Interviewer: The target is an acyl carrier protein from Rhizobium: MSDVAERVKKTIAGYLDIPTDDVSDRASFSDDLGLDSLAMMELVIAFEEEFSVEFDDRSVEATKTVADAIAAVSALCSPPE

The starting antibody Fv, numbered sequentially along each chain, is: VH: QVQLVQSGAEVKKPGSSVKVSCKASGGSISSSTVSWVRQAPGQGLEWMGWILPRFDAANYAQKFQGRVIITADESSNTAYMELNSLKSEDTAVYYCAKRRRPGPGPGGPSLGFALDIWGQGTMVTVSS VL: DIVLTQTPLSLPVSLGDQASISCRSSQSLLRGGRHNYLHWYLQKPGQSPKLLIYKASNRASGVPDRFSGSGSGTDFTLKISRVEAEDLGVYFCSQSDSSSPITFGAGTKLELK

The predicted pose of the binder on its target:
């Protein structure tokens, strides 16, 4: 598991107050983890603070699973060429 | 640690408006929702609404819909609650409150959505 | 809106007594089979509310262990094993999650006999 992936999962686990091992890459934030839109927006803020990045509105809307979050954060942490 | 400091007491006439400020220090106003809760003299607590400043998202209790406007200014680290068309029954102490951000690290366990951080309260008196 | 019904509304005690306050919710507060989003606050005269118990049973930082919370779903209890003078005031239960408006119980005034 990459450093970004592990840190994303730890951030999710901390927000939800659950064990990190319970955070599956395939889990849907709404269907599997029970987040509504407010909770999801707060979780995005937690990602922004952990990784010192900013999500735009399209990235927020596109982030529906844990894997999506890992991909989004990974992309935001990579410098453009 | 986050602290919330509110603007001072106000005396208003019926039909006017009040705008109460809530300035955060020791942390960002934007990190989680800021709720506004009021308490009439001798009465219980009544939630009015919240704002999540990072996304300029607000939600209001149905009782106050159309009369309350909750805003925030991230550059001044301050949230605001404006209540319009004041009536004598709006006489109350108005609190801002927010939850401590949950997360990993030495900051402690997640509090979920409990309101851990409260401003000192702002007395608003509505009288003729 | 979720209605929270506290009983009793007034609880006269002597110092050293045990005290027990009930909060009943109109809907289950258990989310995801994991956490009950029911919280307890104490408000002393002239002060802001102070968080005592979060998510039914967890003591907030600095809260003495004579305070305990229990319950799940719709029925919750706050207990104080030995009431001290600093415990006097009004206790509120509250529910708050992201799916519904925050609501409070009417309060229980803990006061000396």
């Amino acid at each position: 598991m990459s450093d970004v992936a592990e840190r994303v999962k730890k951030t999710i686990a901390g927000y939800l107050d659950i064990p990190t091992d319970d955070v599956s890459d395939r889990a849907s934030f709404s269907d599997d983890l029970g987040l509504d839109s407010l909770a999801m927006m707060e979780l995005v803020i937690a990602f922004e603070e952990e990784f010192s990045v900013e999500f735009d509105d399209r990235s927020v809307e596109a982030t529906k699973t844990v894997a999506d979050a890992i991909a989004a954060v990974s992309a935001l942490c990579s410098p453009p060429e | 640690q986050v602290q919330l400091v509110q603007s001072g007491a106000e005396v208003k006439k019926p039909g006017s408006s009040v705008k109460v400020s809530c300035k955060a220090s020791g942390g960002s106003i934007s990190s989680s929702t800021v709720s506004w809760v009021r308490q009439a003299p001798g009465q219980g607590l009544e939630w009015m609404g919240w704002i999540l400043p990072r996304f300029d998202a607000a939600n209001y209790a149905q009782k106050f819909q159309g009369r309350v406007i909750i805003t925030a200014d991230e550059s001044s680290n301050t949230a605001y609650m404006e209540l319009n068309s004041l009536k004598s029954e709006d006489t109350a102490v108005y609190y801002c409150a927010k939850r401590r951000r949950p997360g990993p690290g030495p900051g402690g366990p997640s509090l979920g959505f409990a309101l851990d951080i409260w401003g000192q309260g702002t007395m608003v008196t509505v009288s003729s | 809106d979720i209605v929270l019904t506290q009983t009793p509304l007034s609880l006269p005690v002597s110092l050293g007594d045990q005290a027990s306050i009930s909060c009943r919710s109109s809907q289950s507060l258990l989310r995801g089979g994991r956490h009950n989003y029911l919280h307890w606050y104490l408000q002393k005269p002239g002060q802001s509310p102070k968080l005592l118990i979060y998510k039914a049973s967890n003591r907030a930082s600095g809260v003495p262990d004579r305070f305990s919370g229990s319950g799940s779903g719709t029925d919750f209890t706050l207990k104080i094993s030995r009431v001290e003078a600093e415990d006097l005031g009004v206790y509120f239960c509250s529910q708050s999650d992201s799916s519904s408006p925050i609501t409070f119980g009417a309060g229980t005034k803990l006061e000396l006999k």

How does it sit?

Designer: All structures and binding effects here are computed, not measured. Binder residues carry VH or VL; the rest are the target's. CDR-H2 covers a hydrophobic helix face around Met41 and Ile45, with VH arginines pairing with Glu42, Glu48 and Glu49. CDR-H3 reaches Tyr15, while VL meets Asp17 and Asp36.

Interviewer: What does the opening round, VH Phe55Thr with VH Arg101Glu, do?

Designer: VH Phe55 rests on Met41, Val44, Ile45 and Val60; VH Arg101 pairs with Glu49. The design ranks far worse, with no reliable pose. Lost hydrophobic bulk and charge repulsion are both plausible causes.

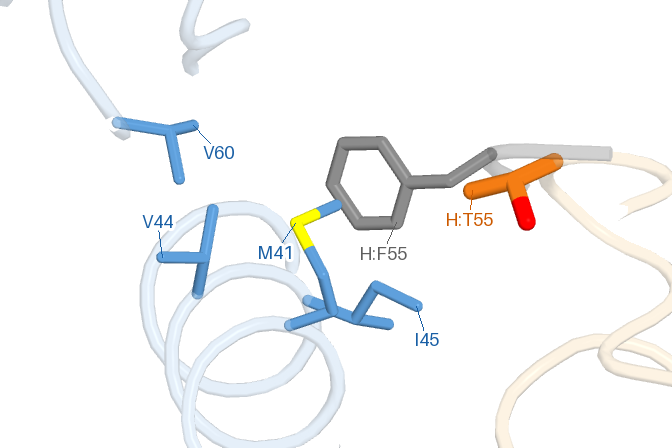
VH Phe55Thr by Met41, Val44, Ile45 and Val60, with old side chains gray, new orange and target residues blue. Only one of the repeated predictions is pictured each time, with dashes for its possible hydrogen bonds; a bond that most other predictions lack is treated as absent in the text.

Interviewer: And VH Ser31Asp, VH Ala58Thr and VL Arg34Ile?

Designer: VH Ser31 grazes Ile45 and Glu49, VH Ala58 has no lasting contact, and VL Arg34 touches Ile18 and pairs with Asp22. The set is predicted to be neutral. That salt bridge disappears, so it seems dispensable.

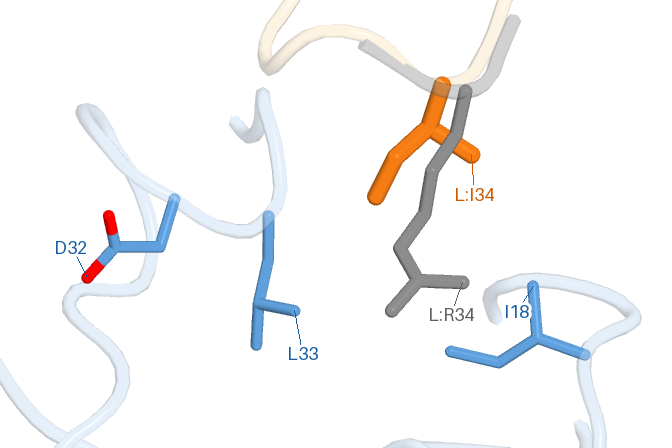
VL Arg34Ile near Ile18, with the old binder overlaid on the new pose.

Interviewer: VH Thr33Leu with VL His35Ile?

Designer: VH Thr33 touches Leu38, its backbone hydrogen-bonding to Glu42; VL His35 bonds to Asp17's backbone. Predicted binding is weaker. The leucine keeps those contacts, but the isoleucine abandons Asp17, possibly the greater cost.

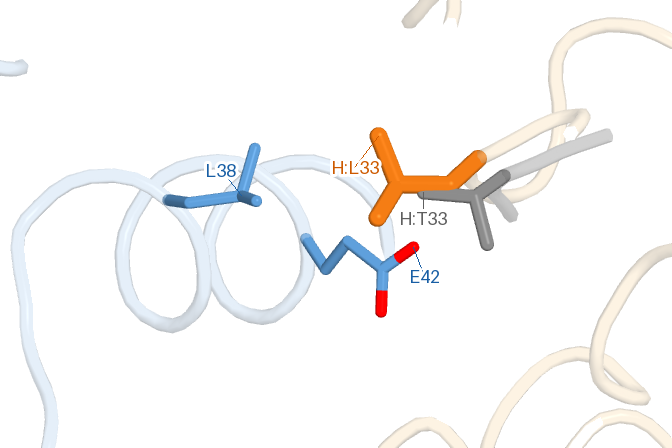
VH Thr33Leu beside Leu38 and Glu42.

Interviewer: What about VH Thr33Asn and VH Gly103Glu?

Designer: The threonine meets Leu38 and Glu42; the glycine skims Gly14. This ranks worse. Asparagine preserves the contacts and glutamate finds no partner; added negative charge may suit this acidic target poorly.

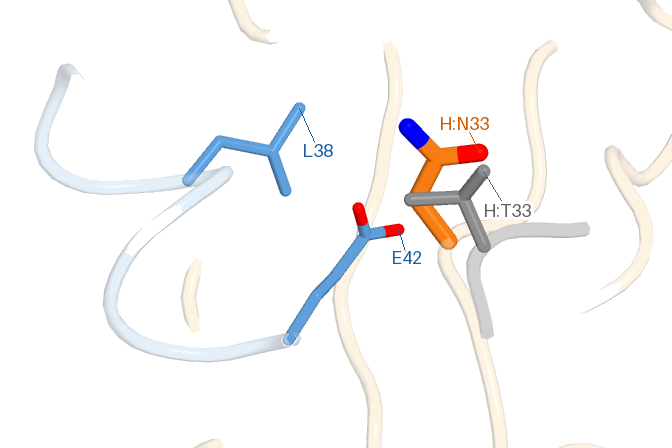
VH Thr33Asn against Leu38 and Glu42.

Interviewer: Suppose VH Thr33Asn comes with VH Phe113Met?

Designer: Alongside the threonine's contacts, VH Phe113 lies against Tyr15. The pair is predicted to impair binding. Asparagine adds a hydrogen bond to Glu42, but packing on Leu38 and Tyr15 goes, probably outweighing it.

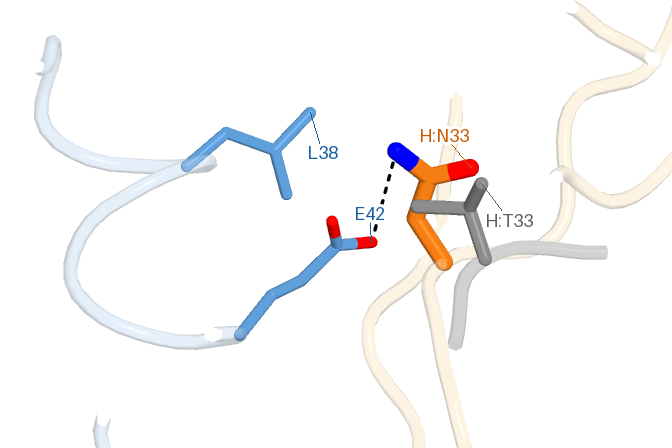
VH Thr33Asn with Leu38 and Glu42.

Interviewer: VH Arg54Asn and VH Gly103Asn?

Designer: The arginine covers Ile45, pairs with Glu48 and bonds to the backbone of target Phe55; the glycine is by Gly14. Predicted binding is far weaker, and no dependable pose emerges. Asparagine may be too short to replace the arginine.

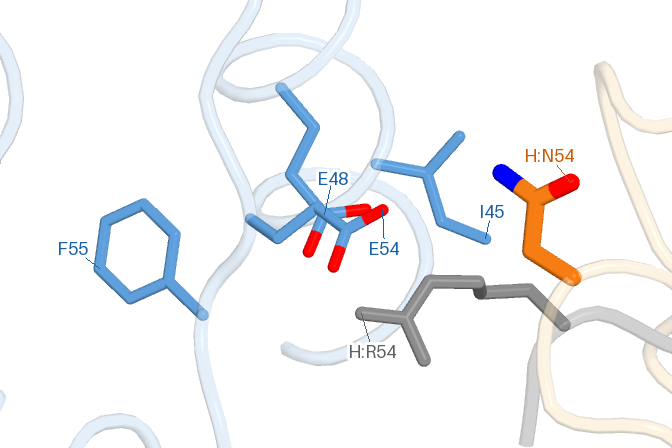
VH Arg54Asn near Ile45, Glu48 and target Phe55.

Interviewer: How do VH Leu52Tyr, VH Phe55Leu and VH Ala57Lys fare?

Designer: All three originals reach Met41, the alanine only faintly, and the first two also cover Ile45. They rank far worse, leaving the pose uncertain. Reshaping this cluster may spoil its fit.

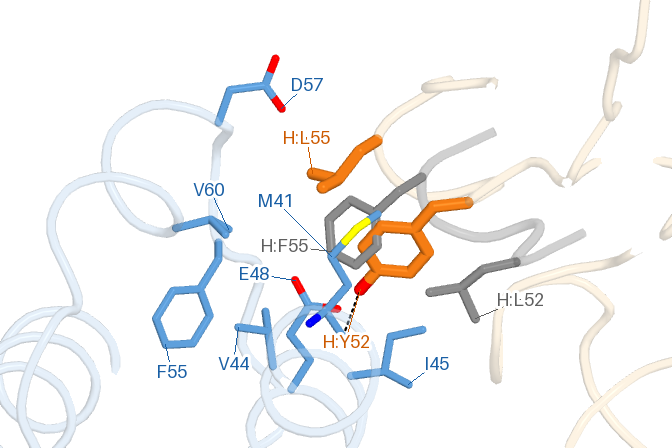
VH Leu52Tyr and VH Phe55Leu around Met41, Val44 and Ile45.

Interviewer: VH Phe55Trp with VH Arg101His?

Designer: These sit on the Met41 patch and Glu49, respectively. The ranking is essentially unchanged. Tryptophan covers the patch and bonds to Met41's backbone, while histidine hydrogen-bonds to Glu49, so both apparently preserve the original roles.

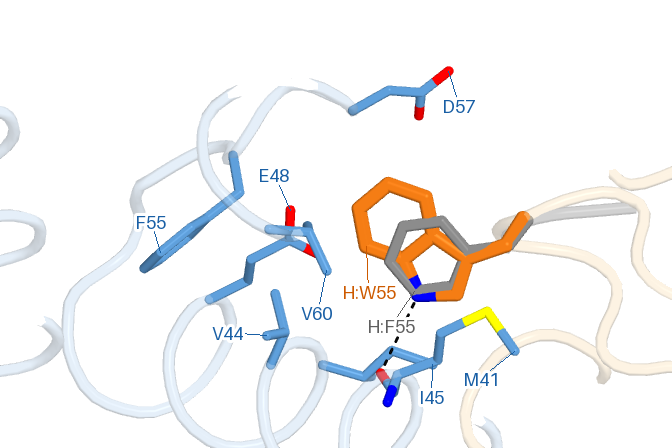
VH Phe55Trp by Met41, Val44 and Val60.

Interviewer: And VH Ser110Asn with VL Gly33Asn?

Designer: The serine brushes Gly14, Tyr15 and Asp17; the glycine has no stable contact. The pair is predicted to improve binding and becomes the baseline. VH Asn110 bonds to Gly14's backbone, VL Asn33 to Leu16's, and both touch Asp17. The amides plausibly anchor this edge, although VH Thr33 loses its Glu42 bond.

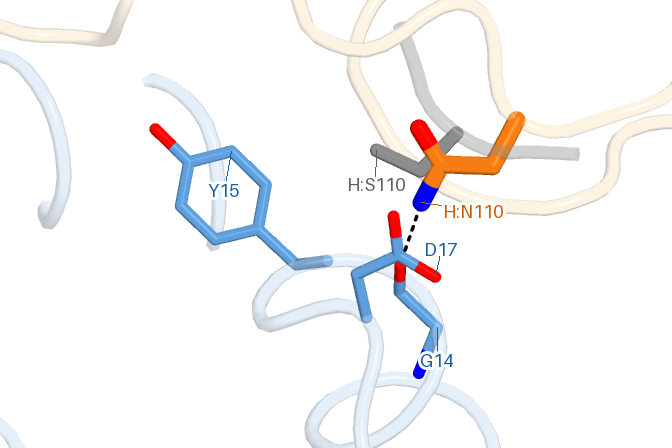
VH Ser110Asn beside Gly14, Tyr15 and Asp17.

Interviewer: From there, VH Thr33Arg and VL His35Tyr?

Designer: The threonine now only grazes Leu38 and Glu42; the histidine hydrogen-bonds to Asp17. Predicted binding is much weaker. The new arginine pairs with Glu42, but VH Arg99 loses that partner, suggesting competition. Tyrosine also drops the Asp17 bond.

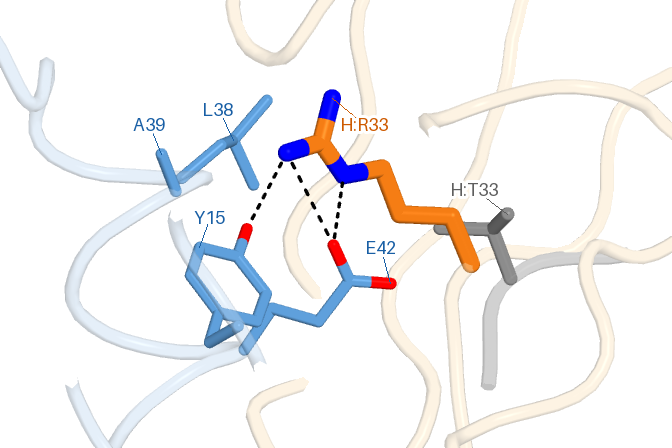
VH Thr33Arg near Leu38 and Glu42.

Interviewer: VH Arg101Asn with VL Asn33Gly?

Designer: The arginine spans Tyr15, Glu42, Ile45 and Ala46 and pairs with Glu49; the asparagine holds Leu16's backbone. This ranks worse. Neither replacement keeps a contact, and VH Asn110 releases Gly14, so several anchors seem to loosen together.

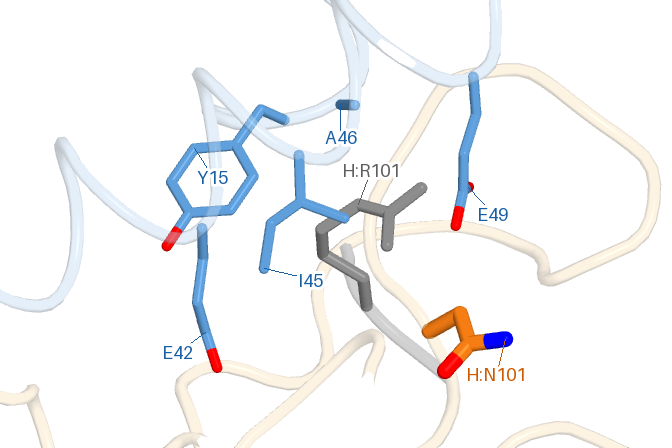
VH Arg101Asn near Tyr15, Glu42 and Glu49.

Interviewer: What of VH Phe55Asn and VL Ser99Tyr?

Designer: The phenylalanine covers Met41, Val44 and Ile45; the serine skims Asp36. The combination is predicted to be deleterious. Tyrosine gains contacts from Gly34 to Asp36, but asparagine retains only Met41, and the lost hydrophobic cover probably dominates.

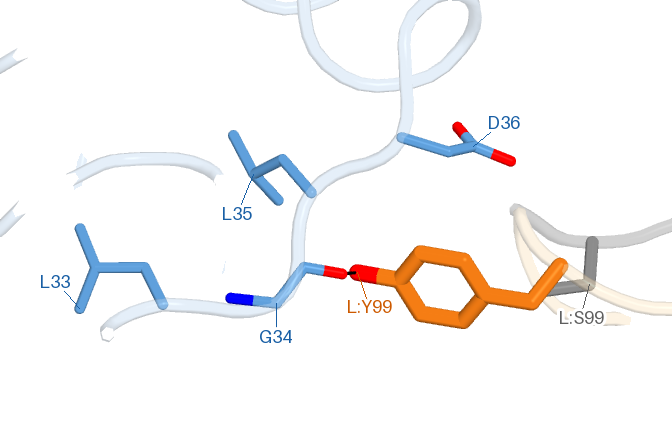
VL Ser99Tyr along Gly34, Leu35 and Asp36.

Interviewer: VH Arg54Tyr with VH Arg99Lys?

Designer: Those arginines pair with Glu48 and Glu42, respectively. The design ranks worse. Tyrosine packs against Ile45 and hydrogen-bonds to Glu48, while lysine keeps the Glu42 bridge. The contacts don't identify which mutation costs more.

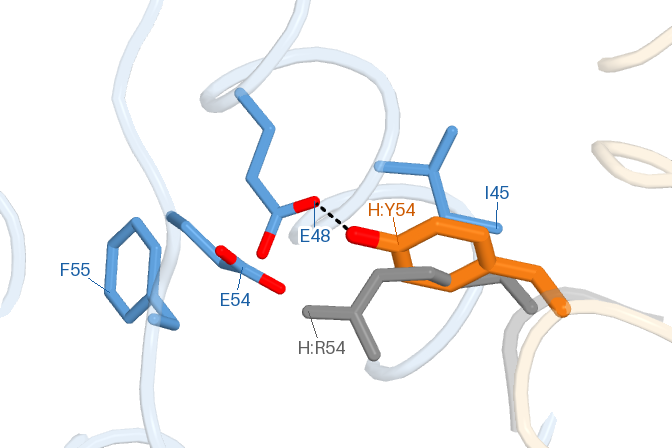
VH Arg54Tyr by Ile45 and Glu48.

Interviewer: And VH Ser31Arg with VL His35Lys?

Designer: The serine hardly reaches Ile45 and Glu49; the histidine bonds to Asp17. Predicted binding is stronger, and both join the baseline. Arginine lies against Ile45 and Glu49, lysine forms a salt bridge with Asp17, and VL Ser98 and VL Ser99 bond to Asp36. Positive charge likely complements these acidic edges.

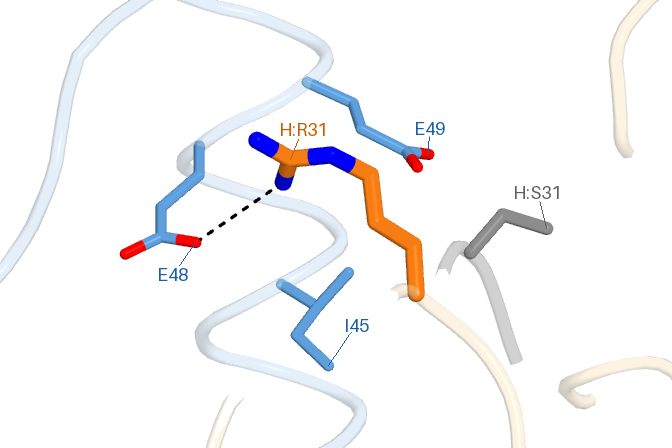
VH Ser31Arg beside Ile45, Glu48 and Glu49.

Interviewer: VH Gly103Val and VH Pro104Ile?

Designer: Both meet Gly14, the glycine through a backbone hydrogen bond. The predicted effect is neutral. Valine loses that bond, isoleucine keeps the packing, and VH Asn110 gains a bond to Tyr15's backbone, perhaps compensating.

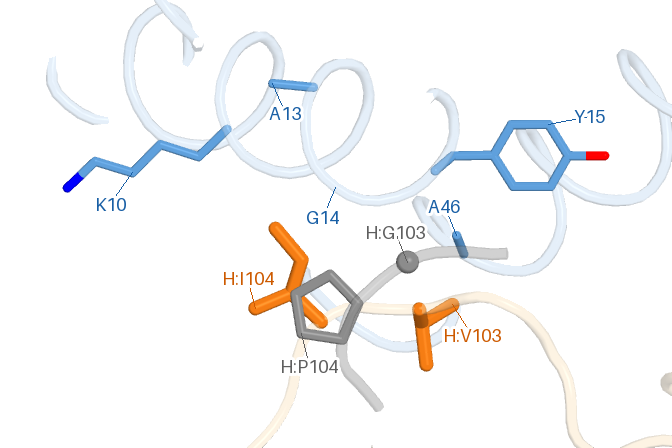
VH Gly103Val and VH Pro104Ile near Gly14 and Tyr15.

Interviewer: How about VH Leu52Asn with VH Pro102Arg?

Designer: The leucine rests on Met41 and Ile45, the proline on Tyr15. This ranks far worse, without a trustworthy pose. Polar replacements may disrupt both hydrophobic contacts.

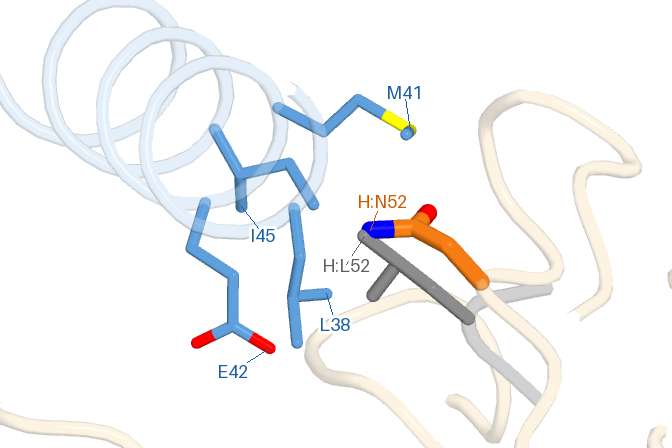
VH Leu52Asn near Met41 and Ile45.

Interviewer: VH Arg31Glu, VH Arg54Asp and VL Lys35Tyr?

Designer: The arginines flank Ile45, meeting Glu49 and Glu48; the lysine pairs with Asp17. Together they are predicted to impair binding severely. Glutamate makes little contact, aspartate sits near Glu48, and tyrosine trades the salt bridge for a backbone bond. Repulsion probably replaces attraction.

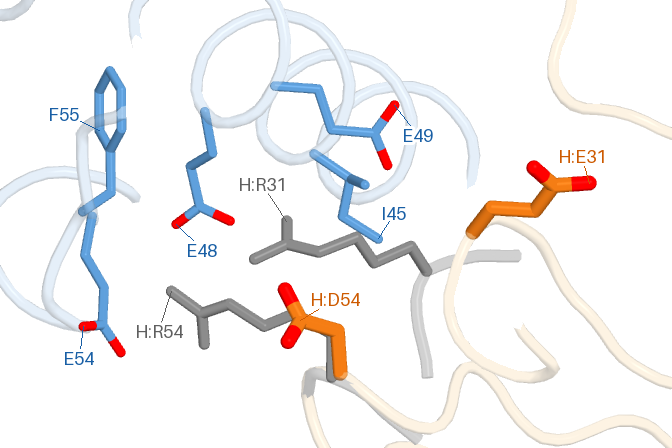
VH Arg31Glu and VH Arg54Asp by Ile45, Glu48 and Glu49.

Interviewer: And VH Thr33Val, VH Arg54Tyr and VH Gly103Ala?

Designer: The threonine brushes Leu38 and Glu42, the arginine holds Ile45 and Glu48, and the glycine bonds to Gly14. The trio ranks better and is kept. Valine packs against Leu38 and Glu42, tyrosine covers Ile45 and hydrogen-bonds to Glu48, and alanine merely skims Gly14. Snugger packing may help, but VH Arg54Tyr also appeared in a losing pair, so it earns no separate credit.

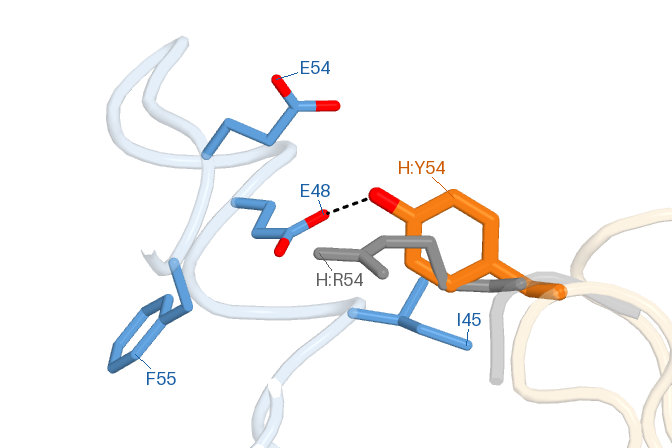
VH Arg54Tyr against Ile45 and Glu48.

Interviewer: Which design is best overall?

Designer: That one, which ranks far better than the start and has a confidently predicted interface. It carries VH Ser31Arg, VH Thr33Val, VH Arg54Tyr, VH Gly103Ala, VH Ser110Asn, VL Gly33Asn and VL His35Lys: VH: QVQLVQSGAEVKKPGSSVKVSCKASGGSISRSVVSWVRQAPGQGLEWMGWILPYFDAANYAQKFQGRVIITADESSNTAYMELNSLKSEDTAVYYCAKRRRPAPGPGGPNLGFALDIWGQGTMVTVSS VL: DIVLTQTPLSLPVSLGDQASISCRSSQSLLRGNRKNYLHWYLQKPGQSPKLLIYKASNRASGVPDRFSGSGSGTDFTLKISRVEAEDLGVYFCSQSDSSSPITFGAGTKLELK

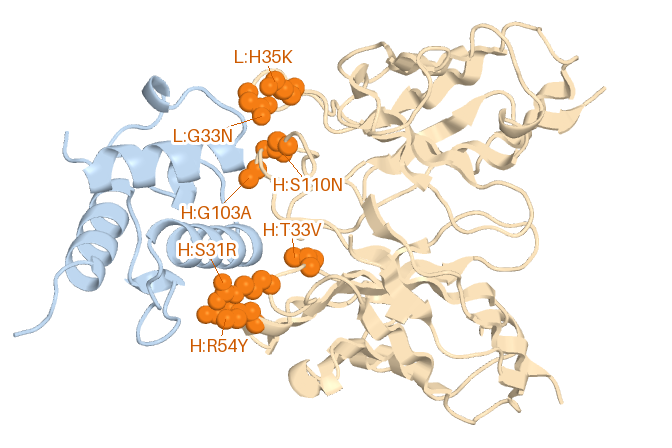
The final complex, target pale blue and binder pale orange, with changed side chains as orange spheres.

Interviewer: What does this target want from a binder?

Designer: The predictions favor hydrophobic cover over Leu38, Met41, Val44 and Ile45, from VH Val33, VH Trp50, VH Leu52 and an aromatic at VH 55, with VH Pro102 against Tyr15. Around that core they favor positive charge: VH Arg99 for Glu42, VH Arg31 and VH Arg101 toward Glu48 and Glu49, and VL Lys35 and VL Lys55 for Asp17. VH 54 suits a long side chain that covers Ile45 and bonds to Glu48. Asparagines at VH 110 and VL 33 hold exposed backbone, and VL serines meet Asp36.

They disfavor acids facing the glutamates, small polar residues in the core, and a second arginine competing for Glu42. Since mutations always came in groups, these preferences are inferences.